# Nanobody contacts with an ArCOG06342 family protein

The target is an ArCOG06342 family protein.

Target sequence: MSQATFDDDLFEDAASEMRADVEASLDEARGALPEADAVWDVDADNTLGVLNALRSALDVEDAEDHLVDAKKWYTMGERADAFEDADDLAEEIEAVEDLLDDVTEAHEEVSDLASTVPQLRSALEEFEADDETEETDEEEADAEADADAEEAEA

Starting nanobody, numbered sequentially along the chain: DVQLVESGGGLVNPGGSLRLSCAASGRQDDNDFFGWFRQAPGKEREFVVAIGWSGSRYDAVSLEGRFTISRDNAKNTVYLQINSLRPEDTAVYYCASLGDDGESPSTGLGIELYWGQGTLVTVSS

Predicted starting complex, target first:
Amino acid sequence: MSQATFDDDLFEDAASEMRADVEASLDEARGALPEADAVWDVDADNTLGVLNALRSALDVEDAEDHLVDAKKWYTMGERADAFEDADDLAEEIEAVEDLLDDVTEAHEEVSDLASTVPQLRSALEEFEADDETEETDEEEADAEADADAEEAEA
Amino acid sequence: DVQLVESGGGLVNPGGSLRLSCAASGRQDDNDFFGWFRQAPGKEREFVVAIGWSGSRYDAVSLEGRFTISRDNAKNTVYLQINSLRPEDTAVYYCASLGDDGESPSTGLGIELYWGQGTLVTVSS
Repeated sequence: MSQATFDDDLFEDAASEMRADVEASLDEARGALPEADAVWDVDADNTLGVLNALRSALDVEDAEDHLVDAKKWYTMGERADAFEDADDLAEEIEAVEDLLDDVTEAHEEVSDLASTVPQLRSALEEFEADDETEETDEEEADAEADADAEEAEA
Repeated sequence: DVQLVESGGGLVNPGGSLRLSCAASGRQDDNDFFGWFRQAPGKEREFVVAIGWSGSRYDAVSLEGRFTISRDNAKNTVYLQINSLRPEDTAVYYCASLGDDGESPSTGLGIELYWGQGTLVTVSS
């Protein structure tokens, strides 16, 4: 907050505070990323359970918000000419962004699988049921095609 | 898009005070960081003050605390109070806000400033 101090001390503190705001936002972003074990040691009863748990662990909306805040403080501080050497901050932001992009892509892929795998299971069950009945095939080909036609996402 | 409209500039005597306003409209997400910059004739645009959504404020060191930013979130308006005006404060004053539309050239950060058209402050002897 505001302080009743000398202008020199206030100005020095303000420059340090801008850098600290970038770093604090980056620390919040890092803290919102999943732990490595959370994406590897998933325990559930079946494949859909694993996929849903992994999708939840890869949800990084909070990390994205914190990264945007870090970028906003960095941009304002650069335009204010407040950073003596901003390359280190830019590299930190880019490293977090690169990792966040990877996690976000994985989240999308898991979400797609969570939709697609149950449909595949149903199609395979239907095929097995038709194959195990006697030699009388009535609707096998049409039923299988219809089951596979459902889309998961755009 | 964010649109920024500055007002309040004019001619003032040295030692006087002036209050500039910046009315913002457009996407609400883009209105959470504001800055004031100024450009004197023949010089590059320079930073004056900034304010974030939480109320954090940052001043240019060279301005000796004579410039105070405030905001009224209900009106989506930011103010710049300028005190103890000096002839060297003569400049066009610009309001800026942070945007996210990706118009930055090849930088990796992707955040740009949206600018108003500016308001002229003239301090005469």

All structures and binding outcomes here are computed predictions, and none has been measured.

## The three binding loops

Problem: The starting nanobody is the first running best. Its CDR1 residue D32 sits near the target's like-charged D69. In CDR3, L109 touches target K71, Y74 and I93, while I111 touches K71 and T75. What does D32L/L109S/I111T do?

Solution: Predicted binding is weaker, and the mutant has no reliable pose. Losing two greasy CDR3 side chains may outweigh any relief of charge repulsion.

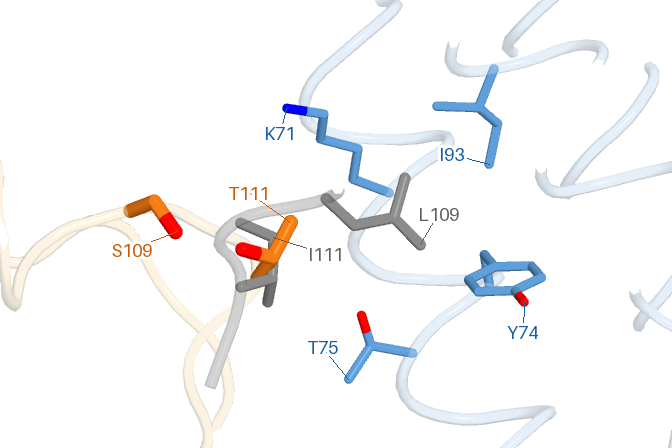
L109S/I111T overlaid on the earlier pose near target K71, Y74, T75 and I93, with old side chains gray, new ones orange and target residues blue. Dashes in these pictures mark polar contacts in a single prediction; the description keeps to bonds found in a majority of the models.

Problem: In CDR2, G52 grazes target W73, while Y58 lies against E17, M18 and W73 and hydrogen-bonds to D21. How does G52F/Y58L/I111K fare?

Solution: This mutant is expected to be a much weaker binder, and its placement is uncertain. Crowding at 52, a lost hydrogen bond and a lysine beside target K71 could each contribute.

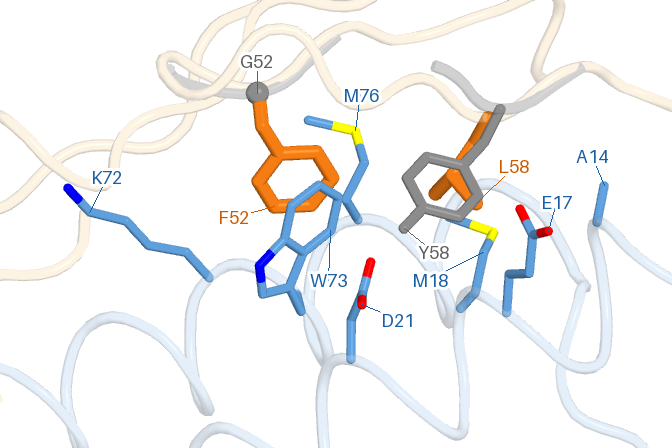
Y58L/G52F overlaid on the earlier pose near target E17, M18, D21 and W73.

Problem: CDR1's F33 rests on target K72 and W73, and L109 makes a backbone hydrogen bond to target K71. What follows from F33S/L109P?

Solution: Predicted binding is essentially unchanged. S33 only brushes target W73, and P109 loses the hydrogen bond but nestles against Y74, A90, I93 and E94. Binder W53 now meets W73 and S106 bonds to K71, so gains may balance losses.

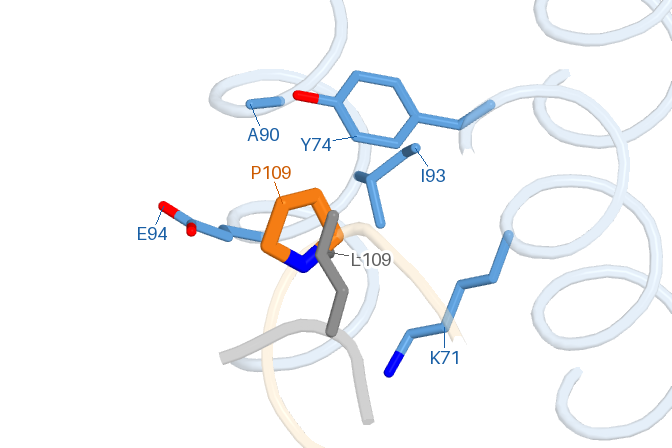
L109P with target K71, Y74, A90, I93 and E94.

Problem: Beyond L109 and I111, CDR3's L113 leans on target R79. What happens with L109M/I111M/L113M?

Solution: Predicted binding stays about the same. M109 reaches target A90 and E94, M111 adds K72 and a backbone hydrogen bond to T75, and M113 adds T75 and M76. More contacts need not help, perhaps because flexible methionines are costly to hold still.

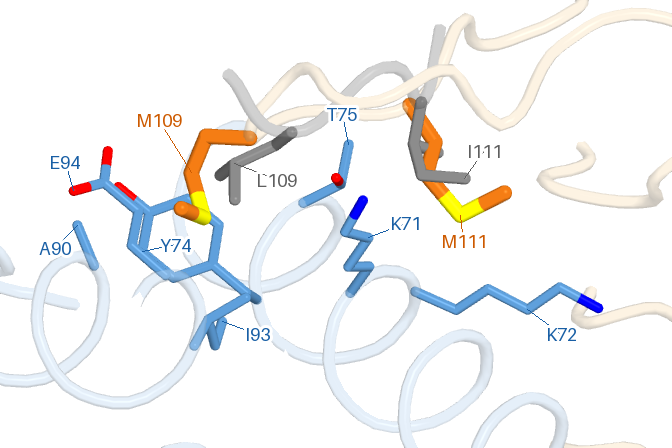
L109M/I111M with target K71, K72, Y74, T75 and I93.

Problem: Y58D/I111D puts acids where the binder touches target M18 and W73, and K71 and T75, respectively. What is the result?

Solution: Predicted binding is little changed, although the pose shifts. D58 has no lasting contact, while D111 forms a salt bridge with target K72 and a backbone hydrogen bond to R79. These may compensate for the lost packing.

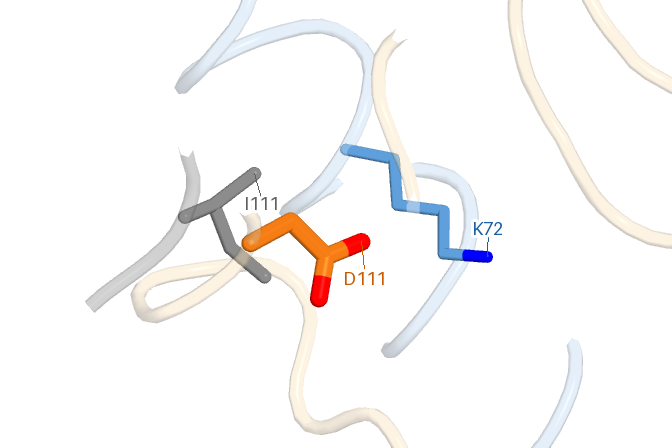
I111D with target K72, the old binder overlaid on the new pose.

Problem: F33Y/I111V adds a hydroxyl to the ring on target K72 and W73 and trims the side chain on K71 and T75. Does that matter?

Solution: Predicted binding is reduced, with no dependable pose. Valine may cover too little surface, but the two edits cannot be separated.

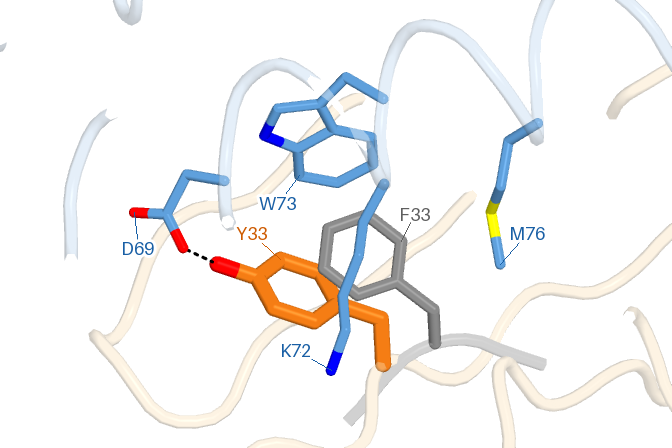
F33Y with target D69, K72, W73 and M76.

Problem: CDR2's D59 has no lasting target contact, and CDR3's G108 skims target K71 and E97. What about D59S/G108A?

Solution: Predicted binding holds roughly level. S59 just reaches target A14 and A108 has no steady partner, suggesting little is at stake in either edit.

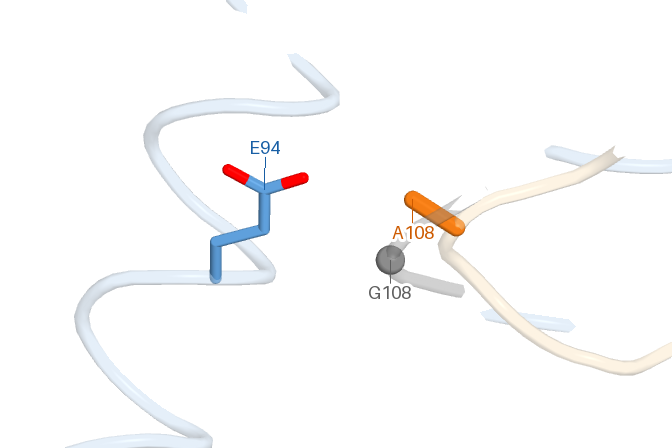
G108A with target E94.

## The base of CDR3

Problem: The running best is still the starting nanobody, whose L98 sits against target K72, T75 and M76 while G52 grazes W73. How does G52V/L98E compare?

Solution: A weaker binder is expected, and no clear pose emerges. Glutamate may be hard to bury beside target M76, and valine may crowd the space by W73.

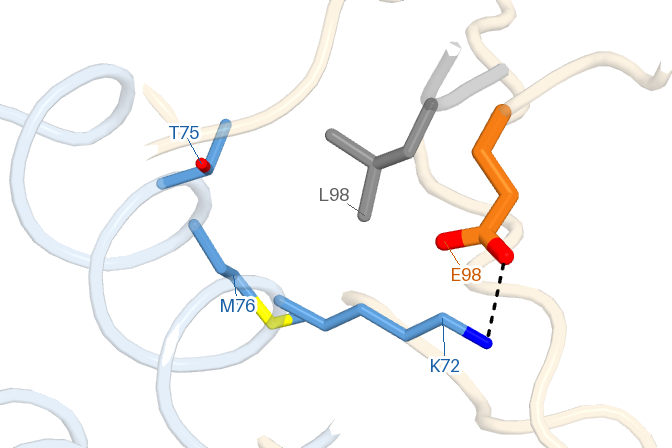
L98E with target K72, T75 and M76.

Problem: L98I/I111D changes two residues that both touch target T75. What does this pair do?

Solution: Predicted binding is weaker, and the pose is unresolved. Since D111 is tolerated alongside D58, isoleucine's branching near the backbone may fit poorly at 98, though D111 could depend on its partner edit.

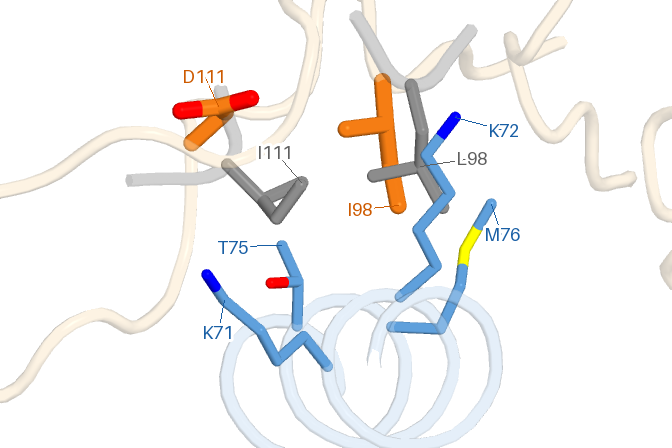
L98I/I111D with target K71, K72, T75 and M76.

Problem: L98E/L109E/L113S replaces the leucines on target M76, Y74 and R79, respectively. How do polar side chains fare here?

Solution: Predicted binding is reduced, without a trustworthy pose. The nearby target lysines and arginine apparently do not let acids make up for the lost nonpolar surface.

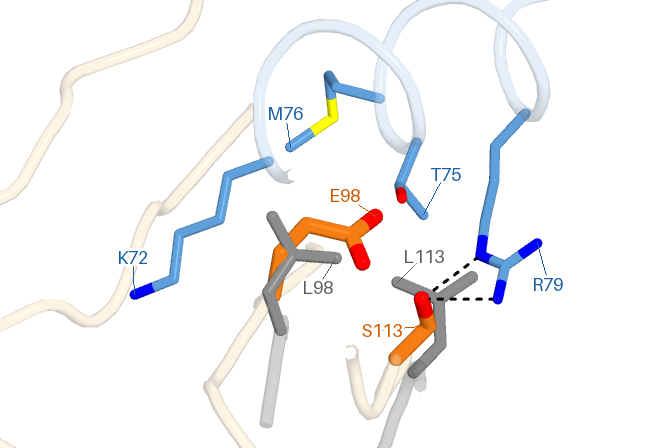
L98E/L113S with target K72, T75, M76 and R79.

## The middle of CDR3 and neighbouring loops

Problem: Neither N31 in CDR1 nor G110 in CDR3 holds a target contact, while L109 touches target K71, Y74 and I93. What comes of N31R/L109P/G110S?

Solution: Predicted binding is improved, and this mutant becomes the running best. R31 forms a salt bridge with target D69 and a backbone hydrogen bond to K72. P109 sits against Y74, A90, I93 and E94, and S110 brushes Y74 and T75. Binder D29 also pairs with K72, and S106 bonds to K71. The new charge pairs plausibly help, though no edit is tested alone.

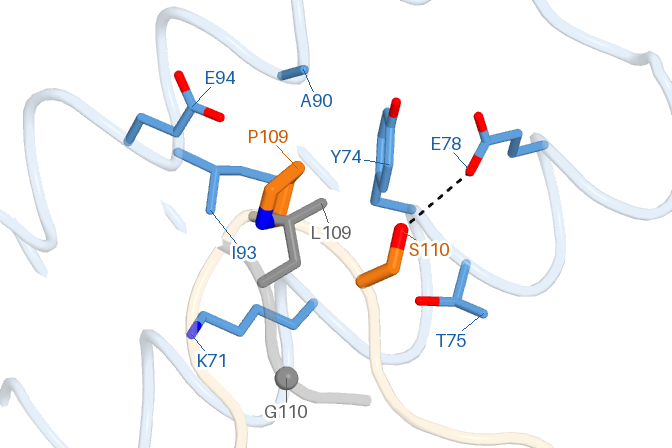
L109P/G110S with target Y74, T75, A90, I93 and E94.

Problem: F33 now touches target K72, W73 and M76, and P109 occupies the patch around Y74 and I93. What does F33Y/P109K do?

Solution: Predicted binding is about the same, in a shifted pose. Y33 hydrogen-bonds to target W73, and binder W53 to D69. K109 leaves the patch and makes a backbone bond to K71, while other CDR3 hydrogen bonds disappear. The trade seems even.

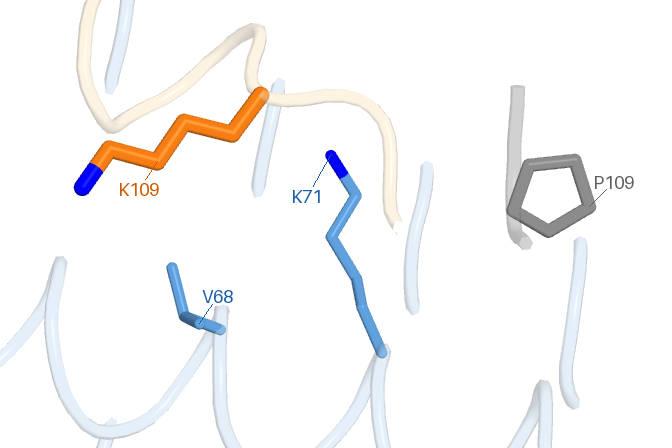
P109K with target V68 and K71, the old binder overlaid on the new pose.

Problem: S110 lightly touches target Y74 and T75, while I111 lies on K71 and K72 with a backbone hydrogen bond to T75. And S110T/I111L?

Solution: This mutant is expected to be a stronger binder and takes over as the running best. T110 presses against target Y74, and L111 keeps the same partners. Threonine's extra methyl may improve the fit, as may leucine's shape.

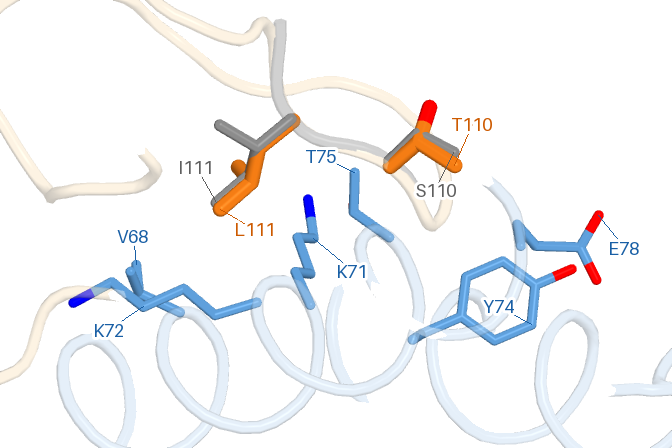
I111L/S110T with target K71, K72, Y74 and T75.

Problem: CDR2's W53 covers target D69, K72 and W73, and L111 lies on K71 and K72. What happens with W53I/L111W?

Solution: Predicted binding is weaker. The pose shifts, with I53 reaching target D65 and V68, and W111 bonding through its backbone to R79. Binder R31 trades D69 for D65, and D29 loses K72. The bulky tryptophan may push the binder away from its earlier charge pairs.

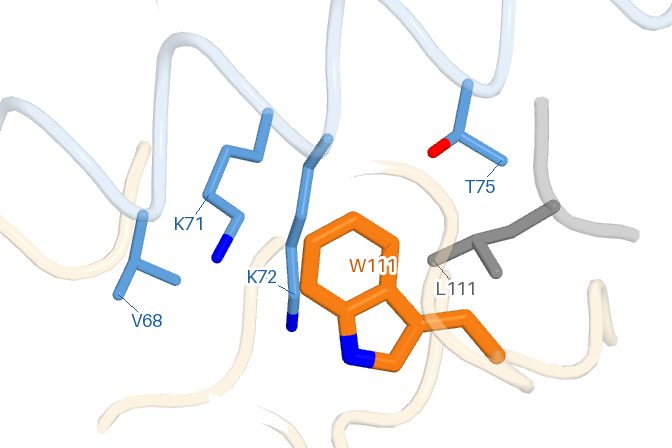
L111W with target V68, K71, K72 and T75, the old binder overlaid on the new pose.

## CDR1 and the surface around target K72

Problem: F33 touches target K72, W73 and M76, while CDR2's S54 has no steady partner. How does F33L/S54G fare?

Solution: Predicted binding is stronger, making this the running best. L33 keeps the same partners and G54 still has none. Binder F47 gains target M18 and Y58 gains E17, while V61 loses F11. The edited residues' contacts do not explain the gain, though slight reseating might.

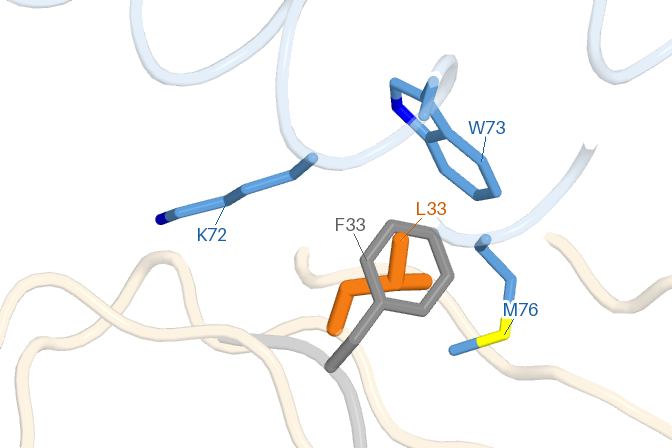
F33L with target K72, W73 and M76.

Problem: L33 lies on target K72, W73 and M76, and CDR3's T107 skims K71 and E97. What follows from L33G/T107I?

Solution: A much weaker binder is expected. G33 loses its target contacts, and I107 only grazes E97. A gap at 33 is a plausible cause, but serine there is tolerated in an earlier mutant, so glycine's flexibility or I107 may also matter.

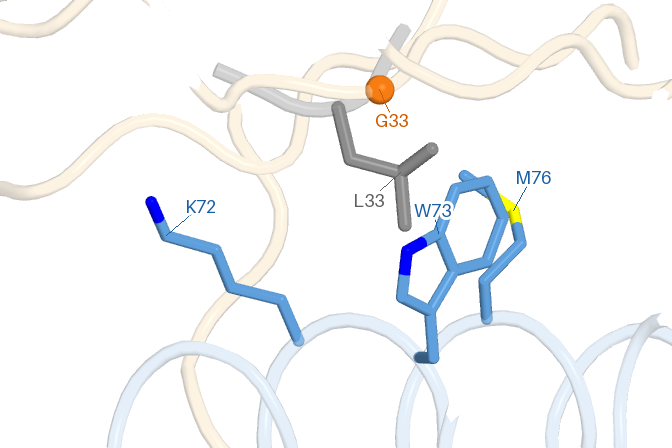
L33G with target K72, W73 and M76.

Problem: W53 covers target D69, K72 and W73, and L98 meets K72, T75 and M76. What does W53L/L98F change?

Solution: Predicted binding is roughly unchanged. L53 loses contact, and R31 loses its backbone bond to target K72, but F98 keeps leucine's partners. Either W53 contributes little or the new ring compensates.

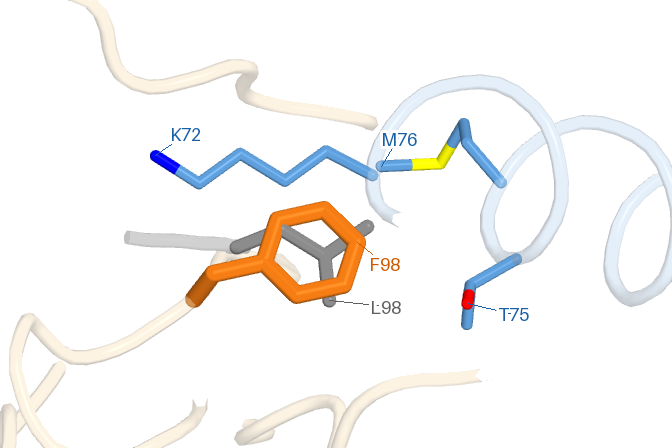
L98F with target K72, T75 and M76.

Problem: CDR1's D29 forms a salt bridge with target K72, which CDR3's D100 just brushes. What about D29E/D100N?

Solution: Predicted binding barely moves. E29 loses the bridge and N100 still brushes target K72, suggesting that this charge pair is dispensable.

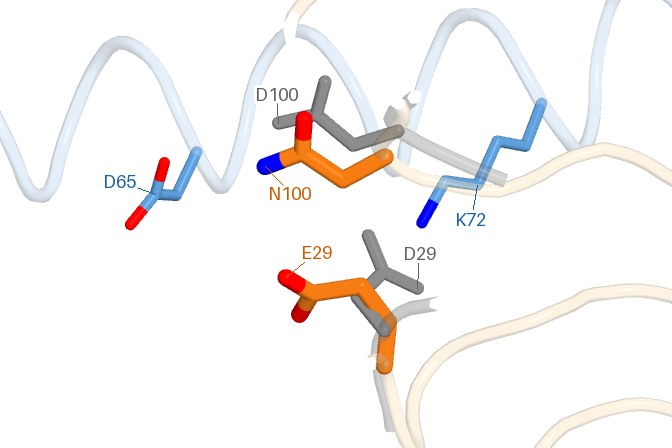
D29E/D100N with target D65 and K72.

## The whole interface

The overall best carries N31R/F33L/S54G/L109P/G110T/I111L. It is expected to be a much stronger binder than the starting nanobody, with moderate confidence in the modelled interface.

Its sequence is: DVQLVESGGGLVNPGGSLRLSCAASGRQDDRDLFGWFRQAPGKEREFVVAIGWGGSRYDAVSLEGRFTISRDNAKNTVYLQINSLRPEDTAVYYCASLGDDGESPSTGPTLELYWGQGTLVTVSS

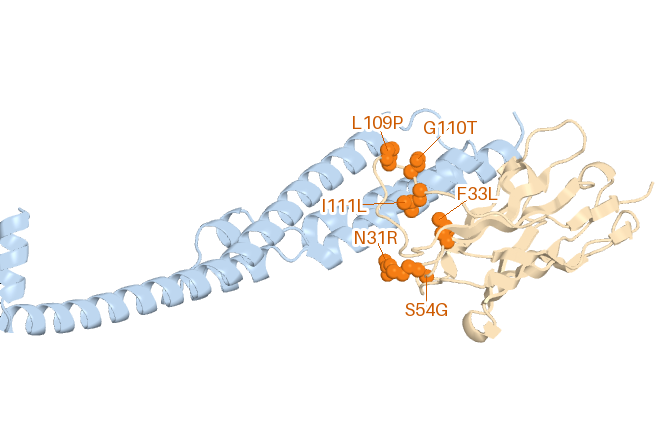
The final complex, with the target pale blue, the binder pale orange and side chains that differ from the start as orange spheres.

The predictions favor nonpolar coverage of the target's helical stretch from K71 to R79. Binder leucines at 33 and 98 meet K72 and M76, L111 lies on K71 and K72, and F37 and L113 cover R79. Phenylalanine also appears acceptable at 98. Proline at 109 and threonine at 110 suit the patch around target Y74, while binder Y58 spans M18 and W73 and hydrogen-bonds to D21, although positions 58 and 109 both tolerate alternatives in shifted poses. Among charge pairs, arginine at 31 facing target D69 is favored, whereas binder D29 seems optional.

The predictions disfavor mutants with larger residues at 52, glutamate or isoleucine at 98, glycine at 33, or lysine, tryptophan, valine or threonine at 111. Each comes with other edits, so these preferences are inferences from combinations.